# Designing a minibinder for an HTH cro/C1-type domain

The target is an HTH (helix-turn-helix) cro/C1-type domain-containing protein, and the sequence shown may be just one domain of it. Its binding site spans helices and adjoining loops, mixing hydrophobic side chains with polar and acidic ones.

Target sequence: MKNLKMKAARASKDLSQEDLAQLVGVSRQTISAIEKGNYNPSVNLCIGICQALDKTLDDLFWPEN

Starting binder: MSEDEFNRNVLEQLLETFKRRIRKKFPNDPGAEAAIRRLEALFASLFARGIYSDDFLNFLFAKFLELHSKAKSAKELLDKVEEAVREYLASQ

Modelled complex:
Amino acid sequence: MKNLKMKAARASKDLSQEDLAQLVGVSRQTISAIEKGNYNPSVNLCIGICQALDKTLDDLFWPEN
Amino acid sequence: MSEDEFNRNVLEQLLETFKRRIRKKFPNDPGAEAAIRRLEALFASLFARGIYSDDFLNFLFAKFLELHSKAKSAKELLDKVEEAVREYLASQ
Repeated sequence: MKNLKMKAARASKDLSQEDLAQLVGVSRQTISAIEKGNYNPSVNLCIGICQALDKTLDDLFWPEN
Repeated sequence: MSEDEFNRNVLEQLLETFKRRIRKKFPNDPGAEAAIRRLEALFASLFARGIYSDDFLNFLFAKFLELHSKAKSAKELLDKVEEAVREYLASQ
């Protein structure tokens, strides 16, 4: 559902959704949809986001629920 | 970074993530380390054969999540993962 860990990691780096989108090469709307749980990113995009936020797949994209 | 280099990196990160999740789910399973060695061998084969297309990587992540959630032991998990990979590759 909502990806609160991704949102928190982005916020901790003082990055807007637009900032993260530019870093990983997608639209801001895509970042917003991922954080809201409305878009299931490819594993490649997941890894790109992890690299930008200095996190792992396990940190951000493993379903805990 | 080239697409090939990135995809090899994705496969490597999947391996490390999967190993952590096996150890986390099965901390007292005497078969967990043997299952991890089987997983490492599977991934070594994927690296050597160049099997890390975008479609395959997405399949592998999704399938591991499904099988991991259902498995009652590390051995069962690896039996099912190996079977799923074989079936996917046979269908290509």

The 92-residue binder meets the target through its helices 1 and 3. All structures and binding effects here are computed, and none was measured experimentally. Each mutant is compared with the parent sequence, the best design so far, and its mutations carry forward only where stated.

## Around the target's tryptophan

Q: Binder H68, on helix 3, rests against target W62. What does H68Y do?

A: Predicted affinity is essentially unchanged. Tyrosine also lies against W62, suggesting that either ring serves here.

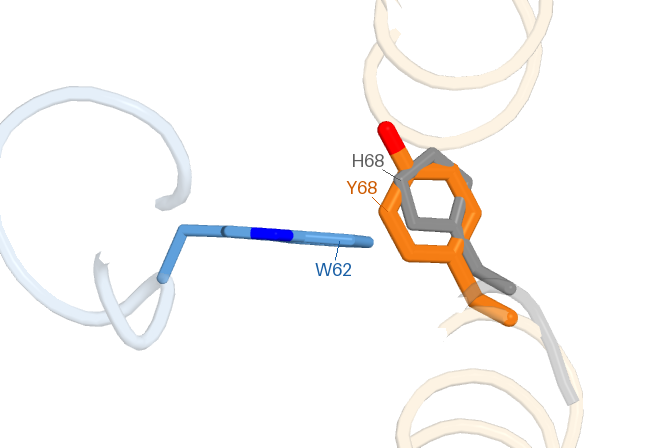
H68Y beside target W62, with the old side chain gray, the new one orange and target residues blue. The close-ups each come from a single predicted structure, whose polar contacts are dashed; the text goes by what most predictions agree on, which may be fewer bonds.

Q: Binder R21, on helix 1, forms salt bridges with target D58 and E64 and touches W62. How does R21Y fare?

A: Predicted affinity decreases. Tyrosine keeps the W62 contact but engages neither acidic residue, which probably explains the cost. Binder N7 also loses its hydrogen bond to target N44.

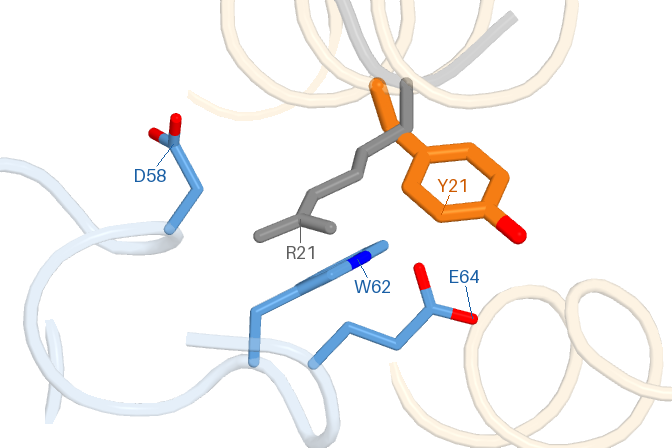
R21Y with target D58, W62 and E64.

Q: Binder F18, on helix 1, touches target W62, while binder D54, on helix 3, hydrogen-bonds to target N44. What follows from F18S/D54E?

A: Computed binding stays about level. The serine makes no lasting target contact, and the glutamate touches N44 without the hydrogen bond. Neither original interaction appears essential, though the mutations could offset each other.

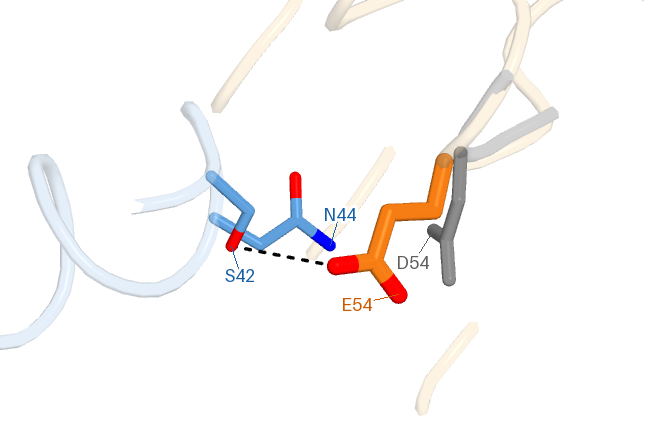
D54E with target S42 and N44.

## The middle of binder helix 3

Q: Binder F61 sits against target V43 and W62. What is the effect of F61L?

A: The mutation is computed to be unfavorable. Leucine reaches V43 but not W62, so the smaller side chain probably covers too little of this hydrophobic surface.

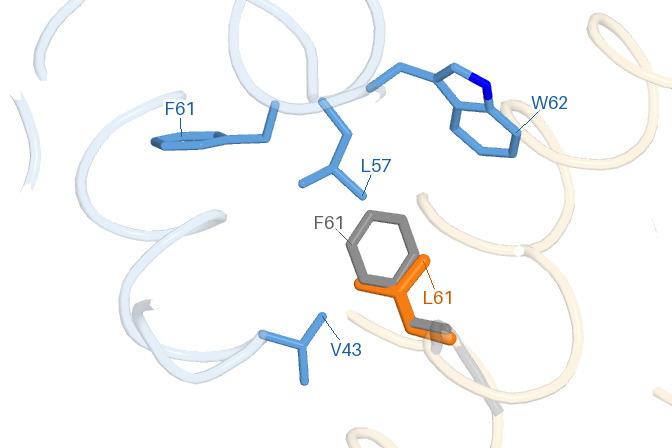
Binder F61L with target V43, L57, F61 and W62.

Q: What if that same phenylalanine, touching target V43 and W62, is replaced through F61W?

A: Predicted affinity increases greatly, and this mutant becomes the parent sequence. Tryptophan keeps both contacts and adds target L57 and the target's own F61. Its larger ring system likely fills space that phenylalanine and leucine leave open.

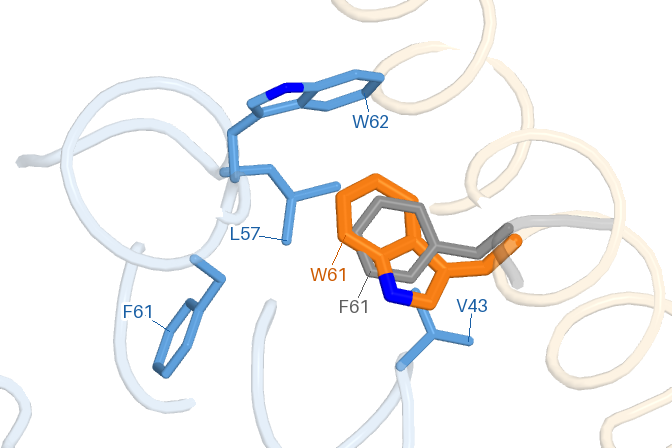
Binder F61W with target V43, L57, F61 and W62.

Q: Binder L65 lies against target W62 and P63. How does L65R compare?

A: It is expected to reduce affinity. Arginine keeps those contacts and hydrogen-bonds to the backbone of target F61, while binder N9 loses its bond to target Q51. Placing a charge against this nonpolar patch may cost more than the new bond returns.

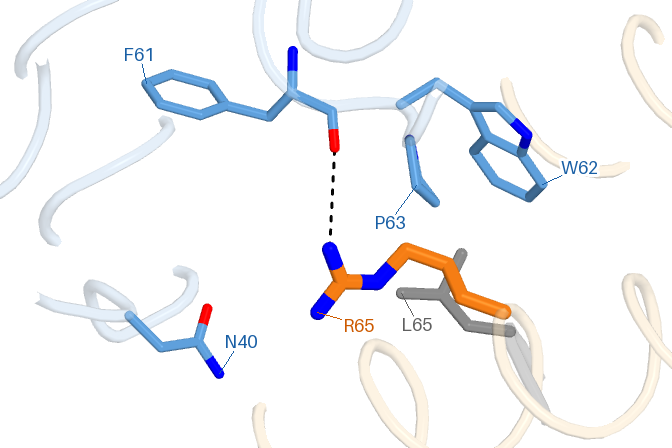
L65R with target N40, F61, W62 and P63.

## Along the target helix bearing N44 and I47

Q: Binder N9, on helix 1, hydrogen-bonds to target Q51, as binder D54 does to target N44. What does N9Y/D54A do?

A: The pair is predicted to boost binding, and both mutations join the parent sequence. Tyrosine lies against target I47 and Q51, while alanine only grazes N44. Added packing may outweigh the lost hydrogen bonds, but neither mutation is tested alone.

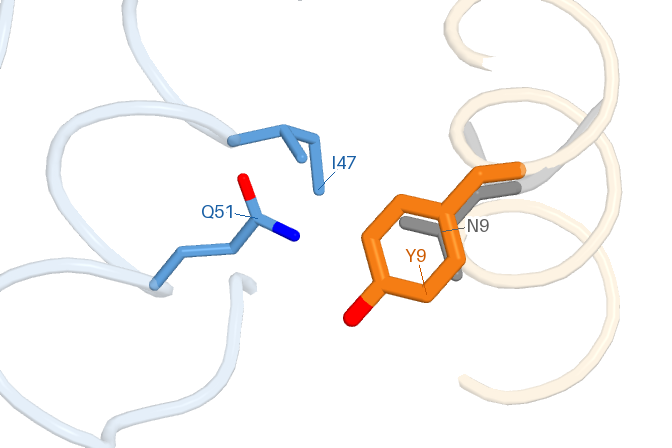
N9Y with target I47 and Q51.

Q: On helix 1, binder F6 touches target N44 and I47, and binder V10 touches both of these plus V43. What happens with F6L/V10F?

A: Predicted affinity decreases. Leucine has no stable target contact, phenylalanine meets only N44 and I47, and binder N7 loses its hydrogen bond to N44. Relocating the bulky ring may spoil the fit, although either mutation could be responsible.

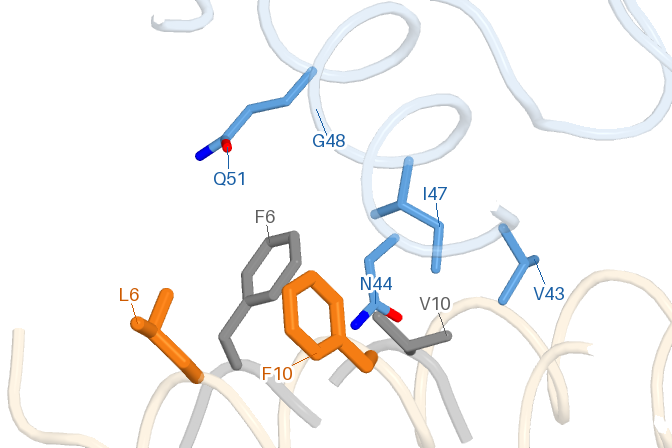
F6L/V10F with target V43, N44, I47, G48 and Q51.

## The target's loops and acidic edge

Q: Binder L65 contacts target W62 and P63. What comes of L65I?

A: The mutation is computed to be roughly neutral. Isoleucine keeps both contacts, as seems reasonable for a hydrophobic side chain of the same size.

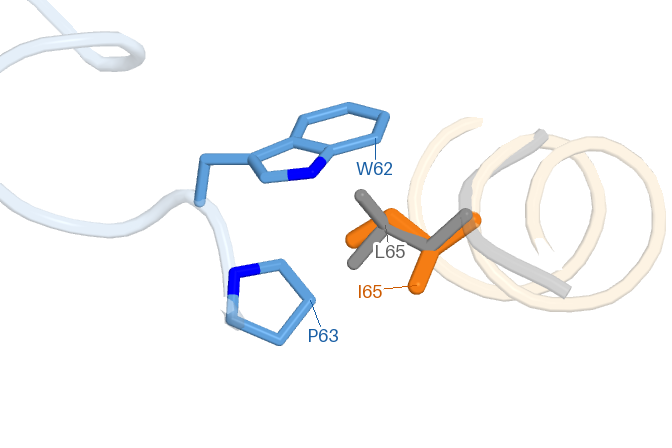
L65I with target W62 and P63.

Q: In the current parent sequence, binder R21 forms a salt bridge with target D58 and leans on W62. How does R21M fare?

A: It is predicted to diminish binding. Methionine preserves the W62 contact but, like tyrosine, gives up D58. Touching the tryptophan alone is apparently insufficient at this position.

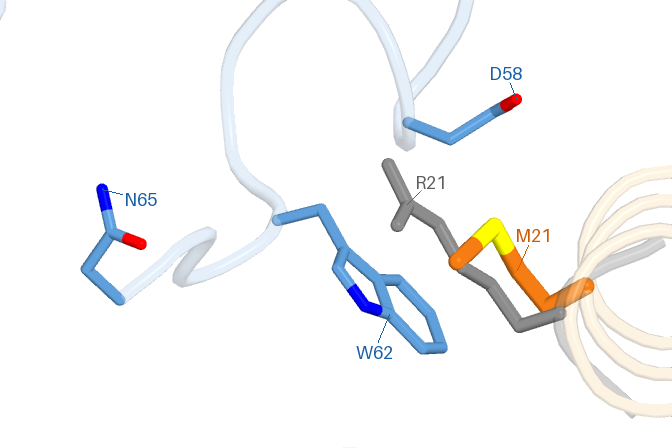
R21M with target D58, W62 and N65.

Q: On helix 3, binder L57 only brushes target V43 and N44, while binder N58 touches target S42 and hydrogen-bonds to the V43 backbone. What does L57S/N58Q change?

A: Expected affinity remains much the same. Serine is as peripheral as the leucine, and glutamine reproduces the asparagine's contacts. Keeping an amide for the backbone bond may be what matters.

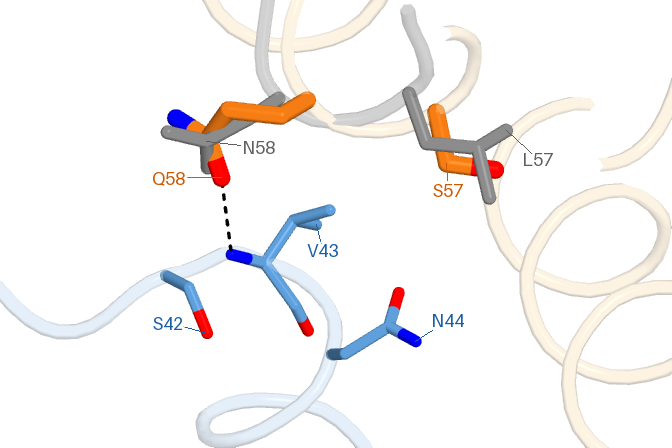
L57S/N58Q with target S42, V43 and N44.

Q: Binder A62, on helix 3, has no consistent contact with the target. What is the effect of A62E?

A: This mutation is computed to be favorable and enters the parent sequence. Glutamate hydrogen-bonds to target N40, in a loop, and binder R20 gains contact with target D58. The benefit likely comes from reaching a polar partner unavailable to alanine.

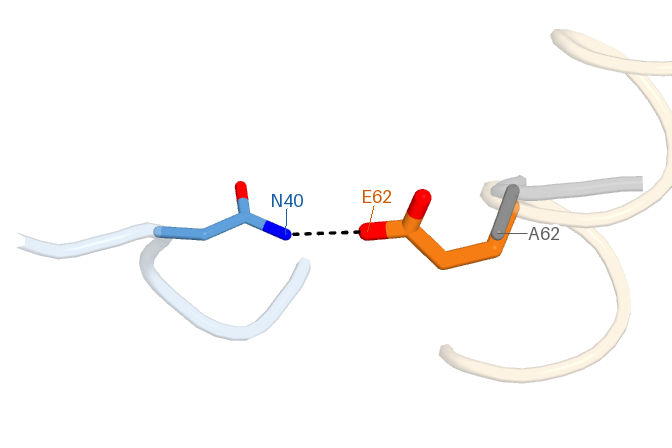
A62E with target N40.

Q: How does L65Q affect the design, given that binder L65 rests on target W62 and P63?

A: Predicted binding hardly moves. Glutamine maintains both contacts. Since isoleucine is also tolerated, arginine's drawback is probably its charge or length rather than polarity as such.

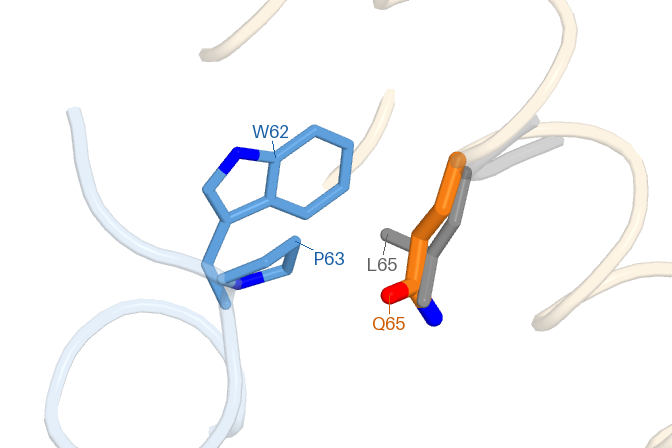
L65Q with target W62 and P63.

## The face of binder helix 1

Q: Binder Y9 covers target I47 and Q51, and binder T17 touches target W62. What results from Y9R/T17I?

A: Predicted affinity decreases sharply. Isoleucine keeps W62 and adds target L57 and D58, but arginine finds no steady partner, and binder Q13 loses target I47. Lost packing around I47 is a plausible cause, though this mutant cannot separate the two mutations.

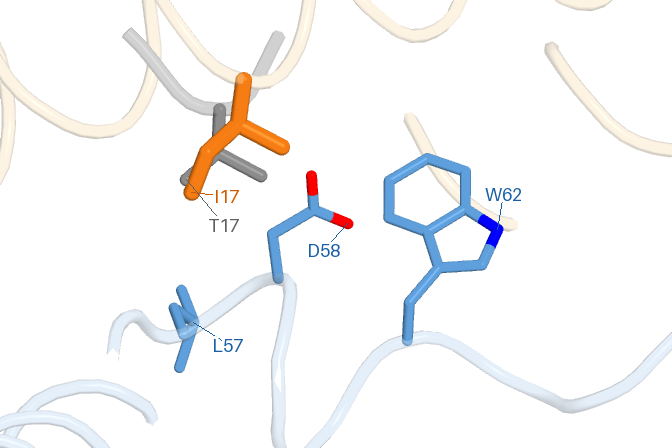
T17I with target L57, D58 and W62.

Q: Binder R21 pairs with target D58 and contacts W62. What does R21V do?

A: Computed affinity is about the same. Valine touches both target residues, and binder K24 now forms a salt bridge with D58. This rearrangement may compensate for the missing arginine.

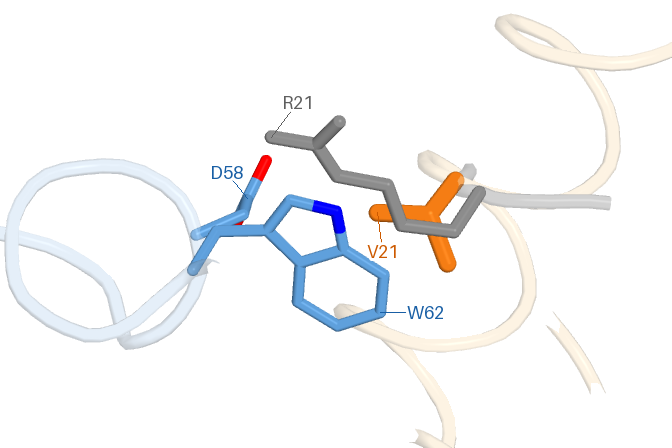
R21V with target D58 and W62.

Q: Binder V10 now sits against target N44 and I47. How does V10N compare?

A: This mutation is expected to reduce affinity. Asparagine hydrogen-bonds to N44 and still touches I47, but binder F6 loses I47 and binder E62 loses its bond to target N40. A polar group probably suits this packed spot less well than compact, nonpolar valine.

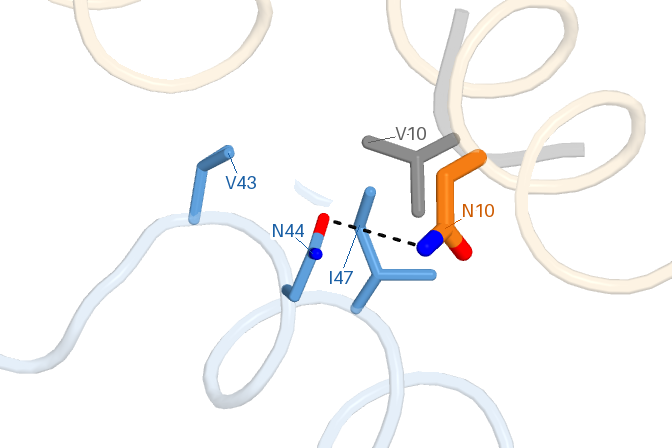
V10N with target V43, N44 and I47.

Q: What happens when R21Q replaces the binder arginine that bridges to target D58 and touches W62?

A: No appreciable change in binding is predicted. Glutamine touches both residues and hydrogen-bonds to D58. Across the variants at this position, keeping some contact with D58 seems to matter more than keeping a positive charge.

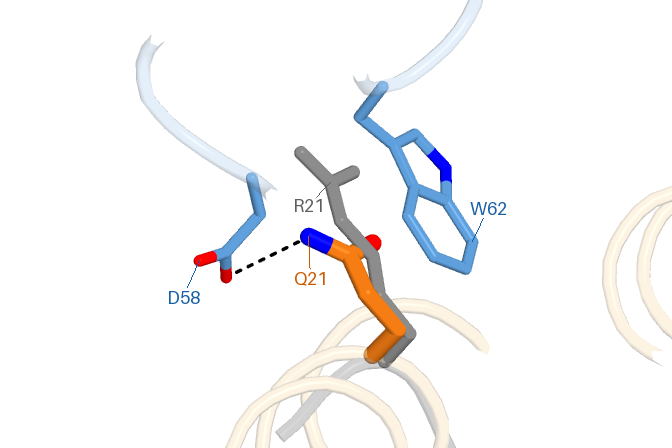
R21Q with target D58 and W62.

## The whole interface

The best design carries N9Y/D54A/F61W/A62E, and its predicted affinity is far higher than the starting binder's. Its interface is modelled with confidence.

Final binder: MSEDEFNRYVLEQLLETFKRRIRKKFPNDPGAEAAIRRLEALFASLFARGIYSADFLNFLWEKFLELHSKAKSAKELLDKVEEAVREYLASQ

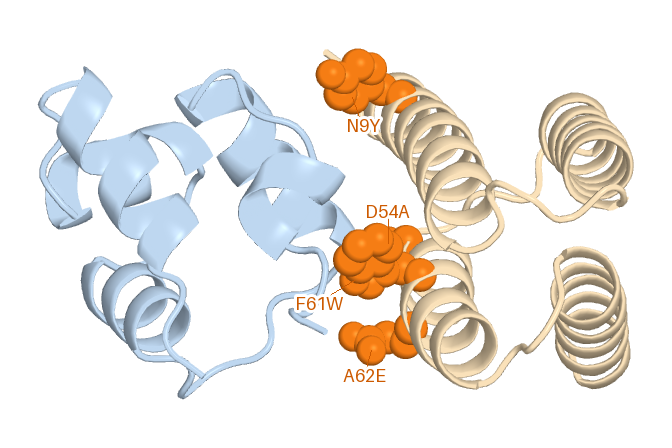
The final complex, with the target pale blue, the binder pale orange and side chains that differ from the start as orange spheres.

The predictions favor a large aromatic anchor at binder position 61, where tryptophan spans target V43, L57, F61 and W62. Binder T17, R21, F64, L65 and H68 also gather around target W62. A second patch centers on target I47, covered by binder F6, Y9, V10 and Q13. There, a small hydrophobic residue at 10 and aromatics at 6 and 9 appear preferred, though the evidence for the aromatics comes from paired mutations.

Polar contacts border these patches. The favored design has glutamate at binder position 62 for target N40, an amide at 58 for the target V43 backbone, and asparagine at 7 for target N44. Binder position 21 does best when it engages target D58 as well as W62, as arginine, glutamine and valine do. Position 65 accepts uncharged leucine, isoleucine or glutamine, and 68 takes histidine or tyrosine.

In the binder, the predictions argue against leucine at 61, arginine at 65, asparagine at 10, tyrosine or methionine at 21, and the pairs F6L/V10F and Y9R/T17I. They also caution against adding a hydrogen bond at the expense of existing contacts.